Nanobody swaps against a durum wheat Dicer dsRNA-binding fold protein

The target is a Dicer dsRNA-binding fold domain-containing protein from durum wheat (Triticum turgidum subsp. durum), possibly just one domain of it. The site is mostly helical, spanning the target's Q30 to A41 and I94 to E105, with W43, L68 and D69 in loops and F70 in a strand. The binder is a 118-residue nanobody whose three binding loops are CDR1, CDR2 and CDR3.

Target sequence: MTEVTNSSCFGDGDQSITNRKKLREALLRQCKELDLICHGAHWILPRYTVLPSVSDGMYHASVRLRCLDFDMSLTGGLRPTPYEAKCSAAANMILELHKKAEEQEE

Starting nanobody: QVQLVEYGGGSVQAGGYLRLSCVASGSLSRFLIVGWYRQAPGKERELVASIFGLSIPKYADSVKGRFTISRDNAKNTVYLQMNSLKPEDTAVYYCAATRFFRNRKTYWGQGTQVTVSS

The two are predicted to dock like this:
């Protein structure tokens, strides 16, 4: 049953679920964005390693990005699925690329 | 090499809106940062908005909440939606695209005038 509640009783469960779906979808786009950045720049595509967390059924991933200017590996956060863990690592790599670009602008 | 051409400038009353477009003659996907700058008479050119990659925007404080930048690499185009325009937004607006990292270079358009009257 889709939960539909009146505002007078409880917070809307559909609103909370919708917000979590939006955040998850934004995270999942980070893997695609990193691939597109690498493809546009003619870099080797990112390489991922995904490992399960021993204690909680979660996953974490690392991503390596290697090109002429740098060779970096970063780890993402714990996520419920392997693919979300990959995209968390990709998000961190995108932020690091942004930081390096700002440092080079001089 | 790439050429950038701005469209959509013009005159508008305060509180109005304009949408600028910047069309690139070559592939925009090689440019990690694309953006818009503006220059009013007697002032230095200043950043208005930029986008890193496909999804990380940056805005000058003076335009936050009013302007929205986007890029469409398939169309080789960068957009600037300008809402709630003020006379202080009057300037020549320039498109810019920057390639990183080795051999960093910024390409500039010729500019388009935006005039906001009271």
């Amino acid at each position: 049953m889709t939960e539909v509640t009146n505002s007078s009783c409880f917070g809307d469960g559909d609103q909370s679920i919708t917000n979590r779906k939006k955040l998850r979808e934004a995270l999942l786009r980070q893997c695609k964005e990193l691939d597109l950045i690498c493809h546009g720049a003619h870099w080797i595509l990112p390489r991922y390693t995904v490992l399960p967390s021993v204690s909680d059924g979660m996953y974490h991933a690392s991503v390596r990005l290697r090109c002429l200017d740098f060779d970096m590996s970063l780890t993402g956060g714990l996520r419920p699925t392997p693919y979300e863990a990959k995209c968390s690592a990709a998000a961190n790599m995108i932020l690091e690329l942004h930081k390096k670009a700002e440092e080079q602008e001089e | 090499q790439v050429q950038l051409v701005e469209y959509g400038g013009g005159s508008v009353q305060a509180g109005g809106y304009l949408r600028l477009s910047c069309v690139a003659s070559g592939s925009l996907s090689r440019f990690l940062i694309v953006g818009w700058y503006r220059q009013a008479p007697g002032k230095e050119r200043e950043l208005v908005a930029s986008i890193f990659g496909l999804s990380i925007p940056k805005y000058a404080d003076s335009v936050k909440g009013r302007f929205t930048i986007s890029r469409d690499n398939a169309k080789n185009t960068v957009y600037l939606q300008m809402n709630s325009l003020k006379p202080e937004d009057t300037a020549v607006y320039y498109c810019a695209a920057t390639r990183f990292f080795r051999n960093r270079k910024t390409y500039w358009g010729q500019g388009t005038q935006v005039t906001v009257s009271s």

Numbering runs sequentially along each chain, with no antibody scheme. Every structure and binding effect here, however believable, is computed rather than measured. Each step makes swaps in the binder and is compared with the running best, initially the starting nanobody.

Step 1. What does S29G + S55R, in CDR1 and CDR2, do?

Result: The pair is predicted to weaken binding. The binder's S29 only grazes the target's G40, while its S55 hydrogen bonds to the target's E33. The variant has no reliable modelled position. Arginine might seem to suit a glutamate, but it may be too long to replace serine's short-range bond. Neither swap is tested alone.

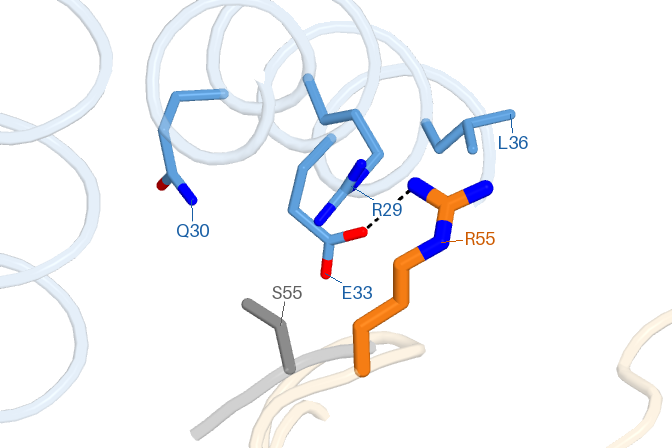
S55R near the target's R29, Q30, E33 and L36, with the old side chain gray, the new one orange and target residues blue. Only one of the repeated predictions is pictured each time, with dashes for its possible hydrogen bonds; the text counts only contacts that most of the models share.

Step 2. How does F52L + F101I, in CDR2 and CDR3, fare?

Result: It is predicted to be very harmful. The binder's F52 rests on the target's I94, L97 and H98. Its F101 lies against the target's W43, D69, F70, L97, K100, A101 and Q104. Without these rings, the binder cannot be placed with confidence. Smaller aliphatic side chains probably cover these surfaces poorly, though the blame cannot be divided.

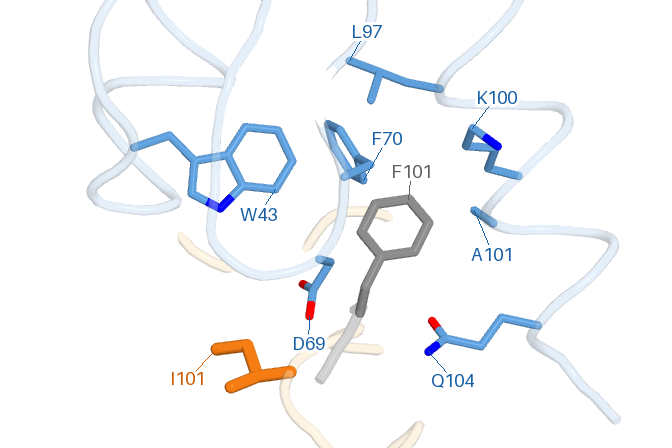
F101I, overlaid on the earlier pose, with the target's W43, D69, F70, L97, K100, A101 and Q104.

Step 3. What follows from F52K + R104T, in CDR2 and CDR3?

Result: Binding is predicted to weaken greatly, and the docking becomes uncertain. Lysine would bring a charge to the largely nonpolar patch under the binder's F52. Threonine is shorter than the binder's R104, which lies along the target's Q104 and E105. Either change could be costly.

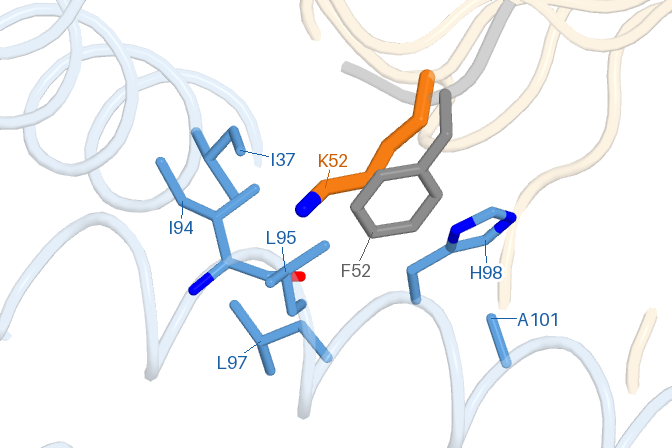
F52K, set on the earlier pose, among the target's I37, I94, L95, L97, H98 and A101.

Step 4. What is the effect of R30S + L54Y, in CDR1 and CDR2?

Result: The pair is predicted to be harmless but no real gain, so it is not kept. Binder position 30 stays at the fringe, brushing the target's G40 and A41 instead of G40 and H42. The binder's L54 touches the target's E33 and makes a backbone hydrogen bond to it. Y54 retains both, spreads onto the target's L36 and I37, and hydrogen bonds to the L36 backbone. The added contacts bring no net benefit here.

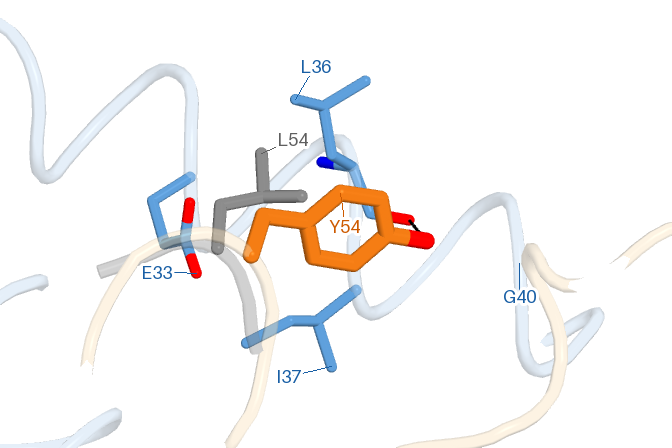
L54Y beside the target's E33, L36, I37 and G40.

Step 5. What happens with L54G in CDR2?

Result: This swap is predicted to be harmful, and no dependable complex emerges. Glycine removes the side chain resting on the target's E33. It may also loosen the backbone that bonds to that residue.

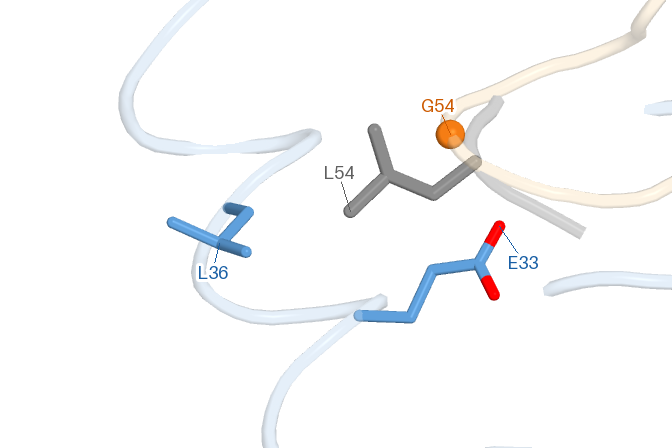
L54G, superposed on the earlier pose, with the target's E33 and L36.

Step 6. How does L32F in CDR1 turn out?

Result: It is predicted to weaken binding sharply. The binder's L32 sits against the target's I37, a natural pairing of aliphatic side chains. With phenylalanine the placement is unreliable, which suggests too little room for a rigid ring.

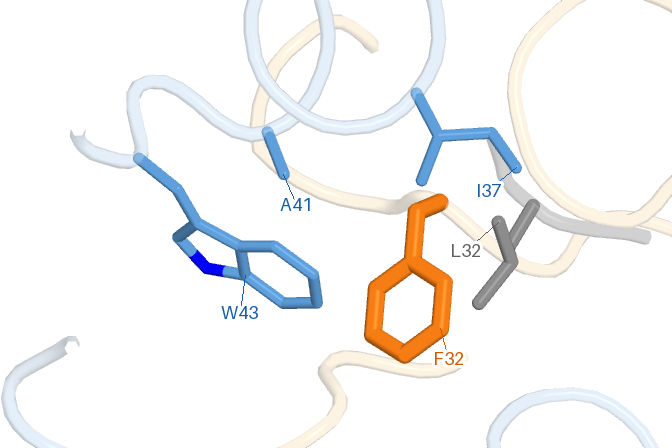
L32F near the target's I37, A41 and W43.

Step 7. What does S29H + G53R, in CDR1 and CDR2, do?

Result: The combination is predicted to be very harmful and gives no trustworthy arrangement. The binder's S29 and G53 make only glancing contact, with the target's G40 and E33 respectively. Even so, glycine may be needed for its small size or its freedom to turn, and arginine offers neither.

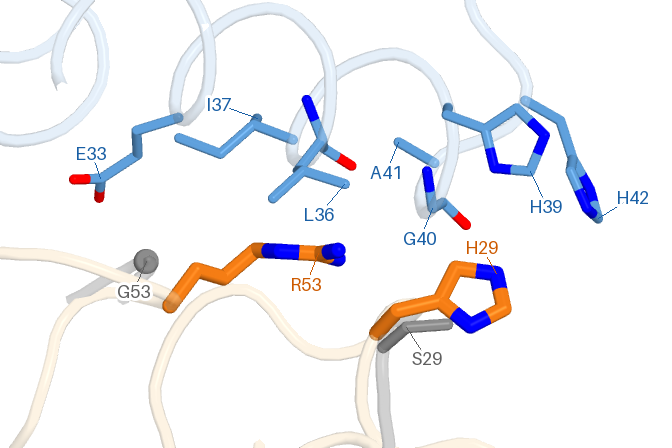
G53R and S29H, laid over the earlier pose, with the target's E33, L36, I37, H39, G40, A41 and H42.

Step 8. What comes of F52Y in CDR2?

Result: A large loss of binding is predicted, with no settled binding position. Tyrosine adds only a hydroxyl to the ring lying on the target's I94, L97 and H98. That group may be crowded, or buried without a hydrogen-bond partner.

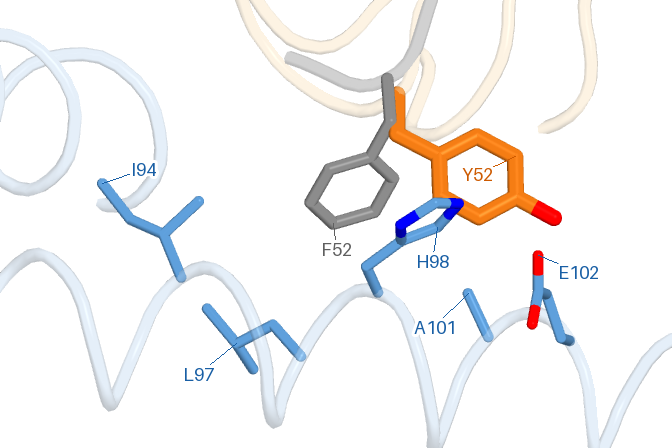
F52Y, on the earlier pose, beside the target's I94, L97, H98, A101 and E102.

Step 9. And F52I, at the same position?

Result: This too is predicted to be very harmful, leaving the complex poorly defined. Isoleucine is nonpolar, but branched where phenylalanine is long and flat. Together with step 8, this suggests that the target's patch selects for shape as well as hydrophobicity.

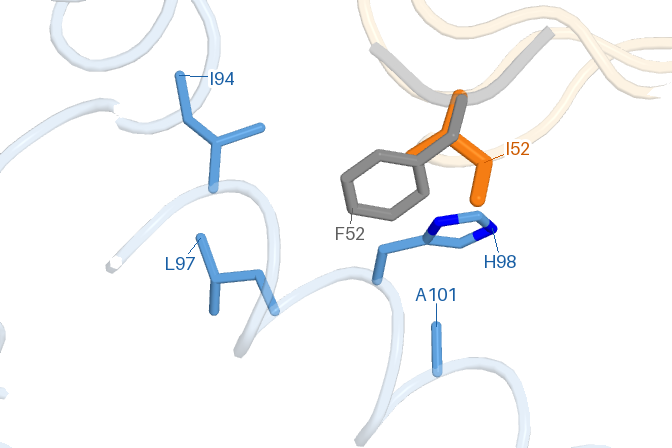
F52I, overlaid on the earlier pose, with the target's I94, L97, H98 and A101.

Step 10. How does G53R + R104H, in CDR2 and CDR3, fare?

Result: The pair is predicted to weaken binding greatly, and the binder finds no firm placement. Histidine lacks the reach and steady charge of the binder's R104 beside the target's E105. However, G53R is shared with step 7, so crowding near the target's E33 could account for both outcomes.

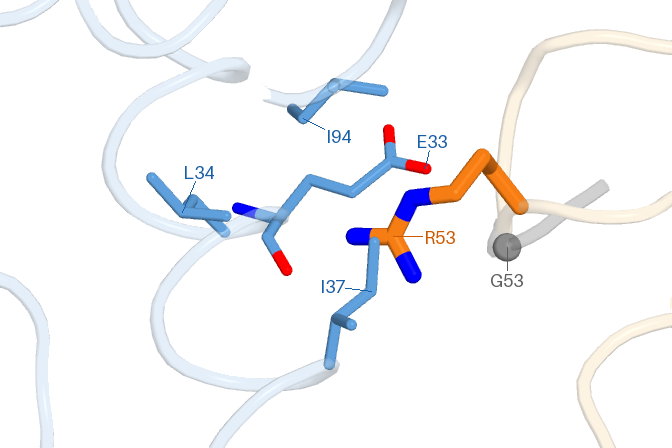
G53R, superposed on the earlier pose, among the target's E33, L34, I37 and I94.

Step 11. What follows from S29H + R104K, in CDR1 and CDR3?

Result: These swaps are predicted to be harmless, with no clear advantage, and are set aside. The binder's H29 now leans on the target's H39. Its K104 keeps arginine's contact with the target's Q104 and forms a salt bridge with E105, as a long positive side chain can. Since S29H is tolerated here, G53R looks the likelier cause in step 7.

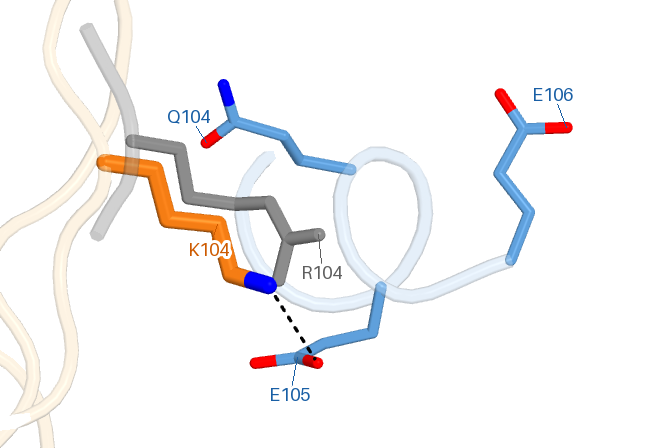
R104K with the target's Q104, E105 and E106.

Step 12. What is the effect of L32I + F100Q, in CDR1 and CDR3?

Result: Predicted binding is about unchanged, and the running best stands. The binder's I32 meets the target's I37 as leucine does, consistent with a preference for aliphatic side chains of this size. Its Q100 keeps phenylalanine's contact with the target's A101 but loses Q104, so a ring seems optional there.

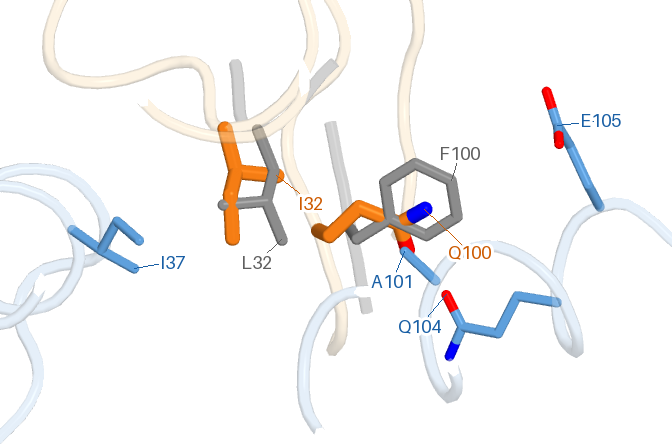
F100Q and L32I with the target's I37, A101, Q104 and E105.

Step 13. What happens with F101Y in CDR3?

Result: The swap is predicted to be very harmful, and the fit becomes uncertain. The binder's F101 is surrounded by target residues, including W43, F70 and L97. Such a close, largely nonpolar pocket probably cannot accommodate an added hydroxyl.

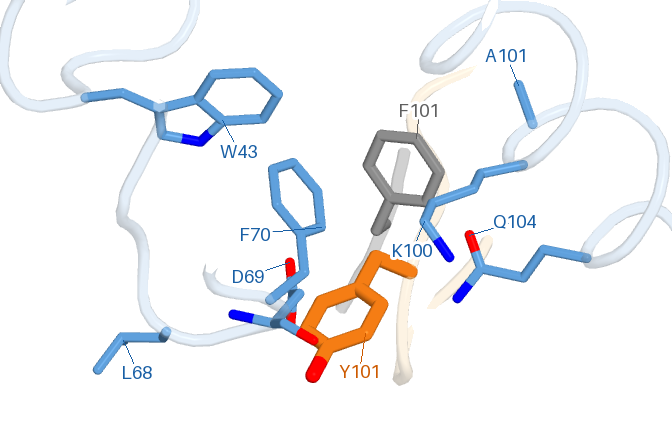
F101Y, set on the earlier pose, among the target's W43, L68, D69, F70, K100, A101 and Q104.

Step 14. How does S55K + R104M, in CDR2 and CDR3, turn out?

Result: Binding is predicted to weaken severely, with no convincing complex. Lysine replaces the small binder hydroxyl bonded to the target's E33, and methionine removes the positive charge near the target's E105. Either could matter, though a long basic residue at binder position 55 also features in step 1.

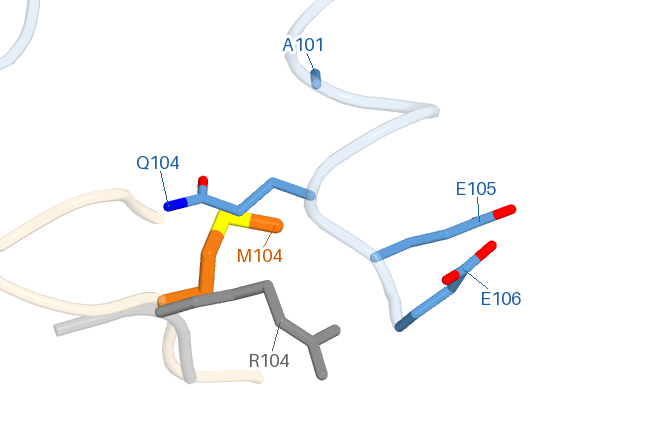
R104M, laid over the earlier pose, with the target's A101, Q104, E105 and E106.

Step 15. What does P57T + R102H, in CDR2 and CDR3, do?

Result: The pair is predicted to be helpful and becomes the running best. The binder's H102 gives up arginine's salt bridge with the target's D69, keeps the backbone hydrogen bond to it, and gains contact with the target's L68. A compact ring may suit this loop better. Binder position 57 has no lasting target contact before or after, but losing proline could alter CDR2's shape, so neither swap earns sole credit.

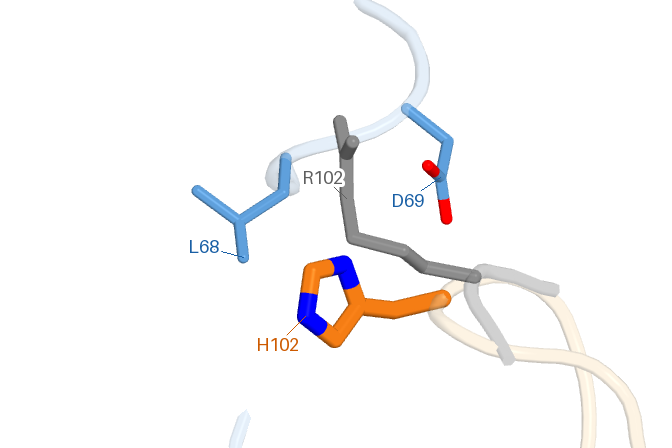
R102H beside the target's L68 and D69.

Step 16. What comes of R30H + I56L, in CDR1 and CDR2?

Result: It is predicted to be harmful and is dropped. Where arginine only skims the surface, the binder's H30 rests on the target's H42 and hydrogen bonds to it and to the G40 backbone. Its L56 touches the target's H98, as isoleucine does. Elsewhere, the binder's H102 loses the target's L68. The binder may have shifted, but the contacts do not clearly explain the loss.

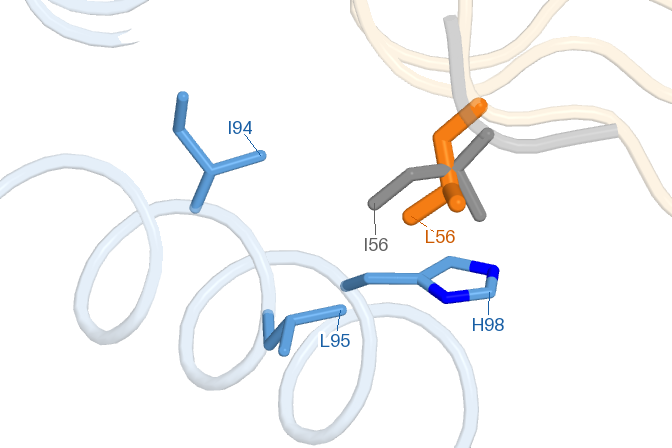
I56L near the target's I94, L95 and H98.

Step 17. How does R30S + I33R, both in CDR1, fare?

Result: The pair is predicted to strengthen binding greatly and joins the running best. The binder's I33 hardly reaches the target's A101 and E105, whereas R33 forms a salt bridge with E105. Its S30 remains peripheral, grazing the target's G40, and its F100 and F101 stop packing against the target's Q104. The new charge pairing is the likeliest source of the gain, although I33R is not tested alone.

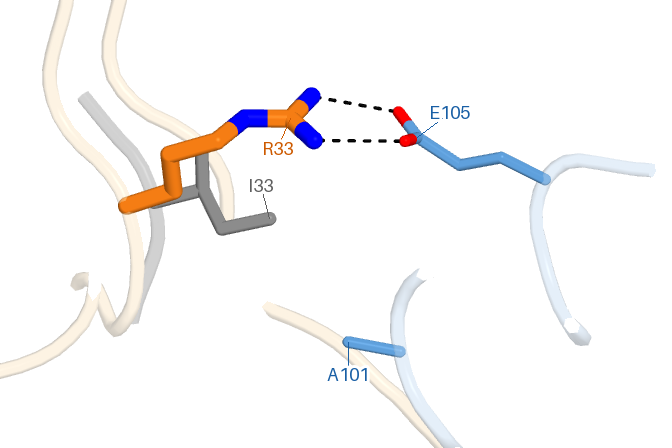
I33R with the target's A101 and E105.

Step 18. What is the effect of S55L + I56V in CDR2?

Result: These swaps are predicted to weaken binding and are not kept. In the running best, the binder's S55 bonds to the target's E33 through both side chain and backbone. L55 loses both bonds and simply lies against the target's R29 and E33. The binder's shorter V56 scarcely reaches the target's H98. Both losses plausibly contribute.

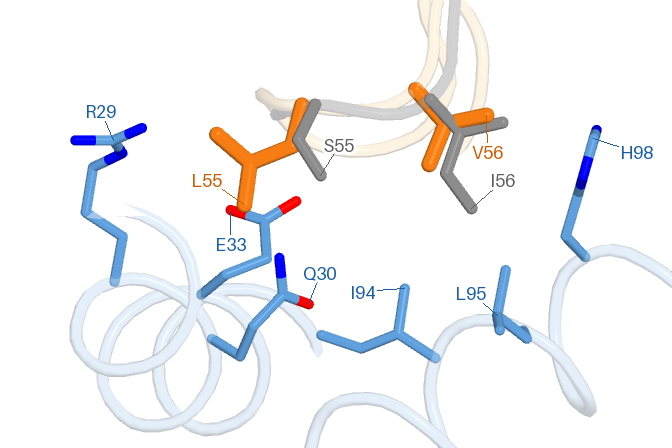
S55L and I56V with the target's R29, Q30, E33, I94, L95 and H98.

Step 19. What happens with L54Y alone in CDR2?

Result: It is predicted to be helpful and is carried forward. The binder's Y54 loses leucine's backbone hydrogen bond to the target's E33 but covers E33, L36 and I37. The broader contact with this helix probably outweighs the lost bond. The same swap, paired with R30S, makes no difference in step 4, so its value seems to depend on the rest of the binder.

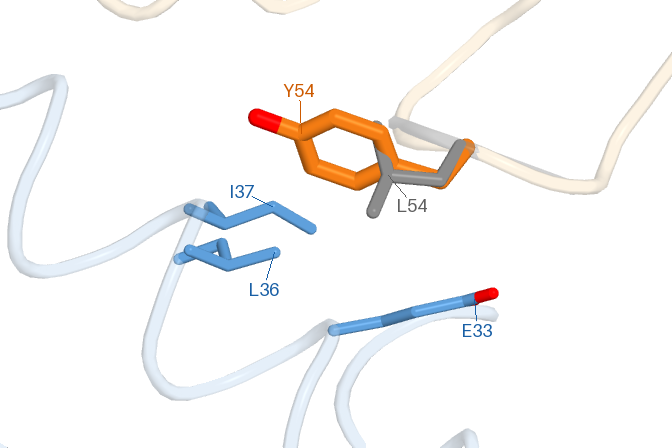
L54Y against the target's E33, L36 and I37.

The best design overall carries R30S + I33R + L54Y + P57T + R102H. It is predicted to bind far better than the start, with a confidently modelled interface.

Final nanobody: QVQLVEYGGGSVQAGGYLRLSCVASGSLSSFLRVGWYRQAPGKERELVASIFGYSITKYADSVKGRFTISRDNAKNTVYLQMNSLKPEDTAVYYCAATRFFHNRKTYWGQGTQVTVSS

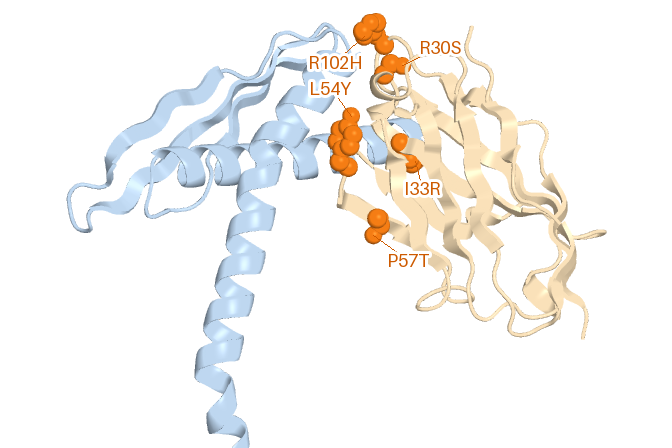
The whole final complex, with the target pale blue, the binder pale orange and side chains that differ from the start as orange spheres.

For this target, the predictions favor two binder phenylalanines: F52 on the target's L97, H98 and A101, and F101 in the pocket that includes the target's W43, F70 and L97. Around the target's E33, L36 and I37, they favor leucine or isoleucine at binder position 32, glycine at 53, tyrosine at 54 and a hydrogen-bonding serine at 55. Near the target's E105 they favor positive charge, supplied by the binder's R33 and R104, with lysine tolerated at 104. The binder's I56 suits the target's H98, and its H102, introduced alongside T57, suits the target's L68 and D69. Binder positions 29, 30 and 100 appear more forgiving.

The predictions argue against tyrosine at binder positions 52 or 101, isoleucine at 52, phenylalanine at 32 and glycine at 54. On the evidence of paired swaps only, they also disfavor arginine at 53 and larger side chains at 55, even when the charge complements the target's E33.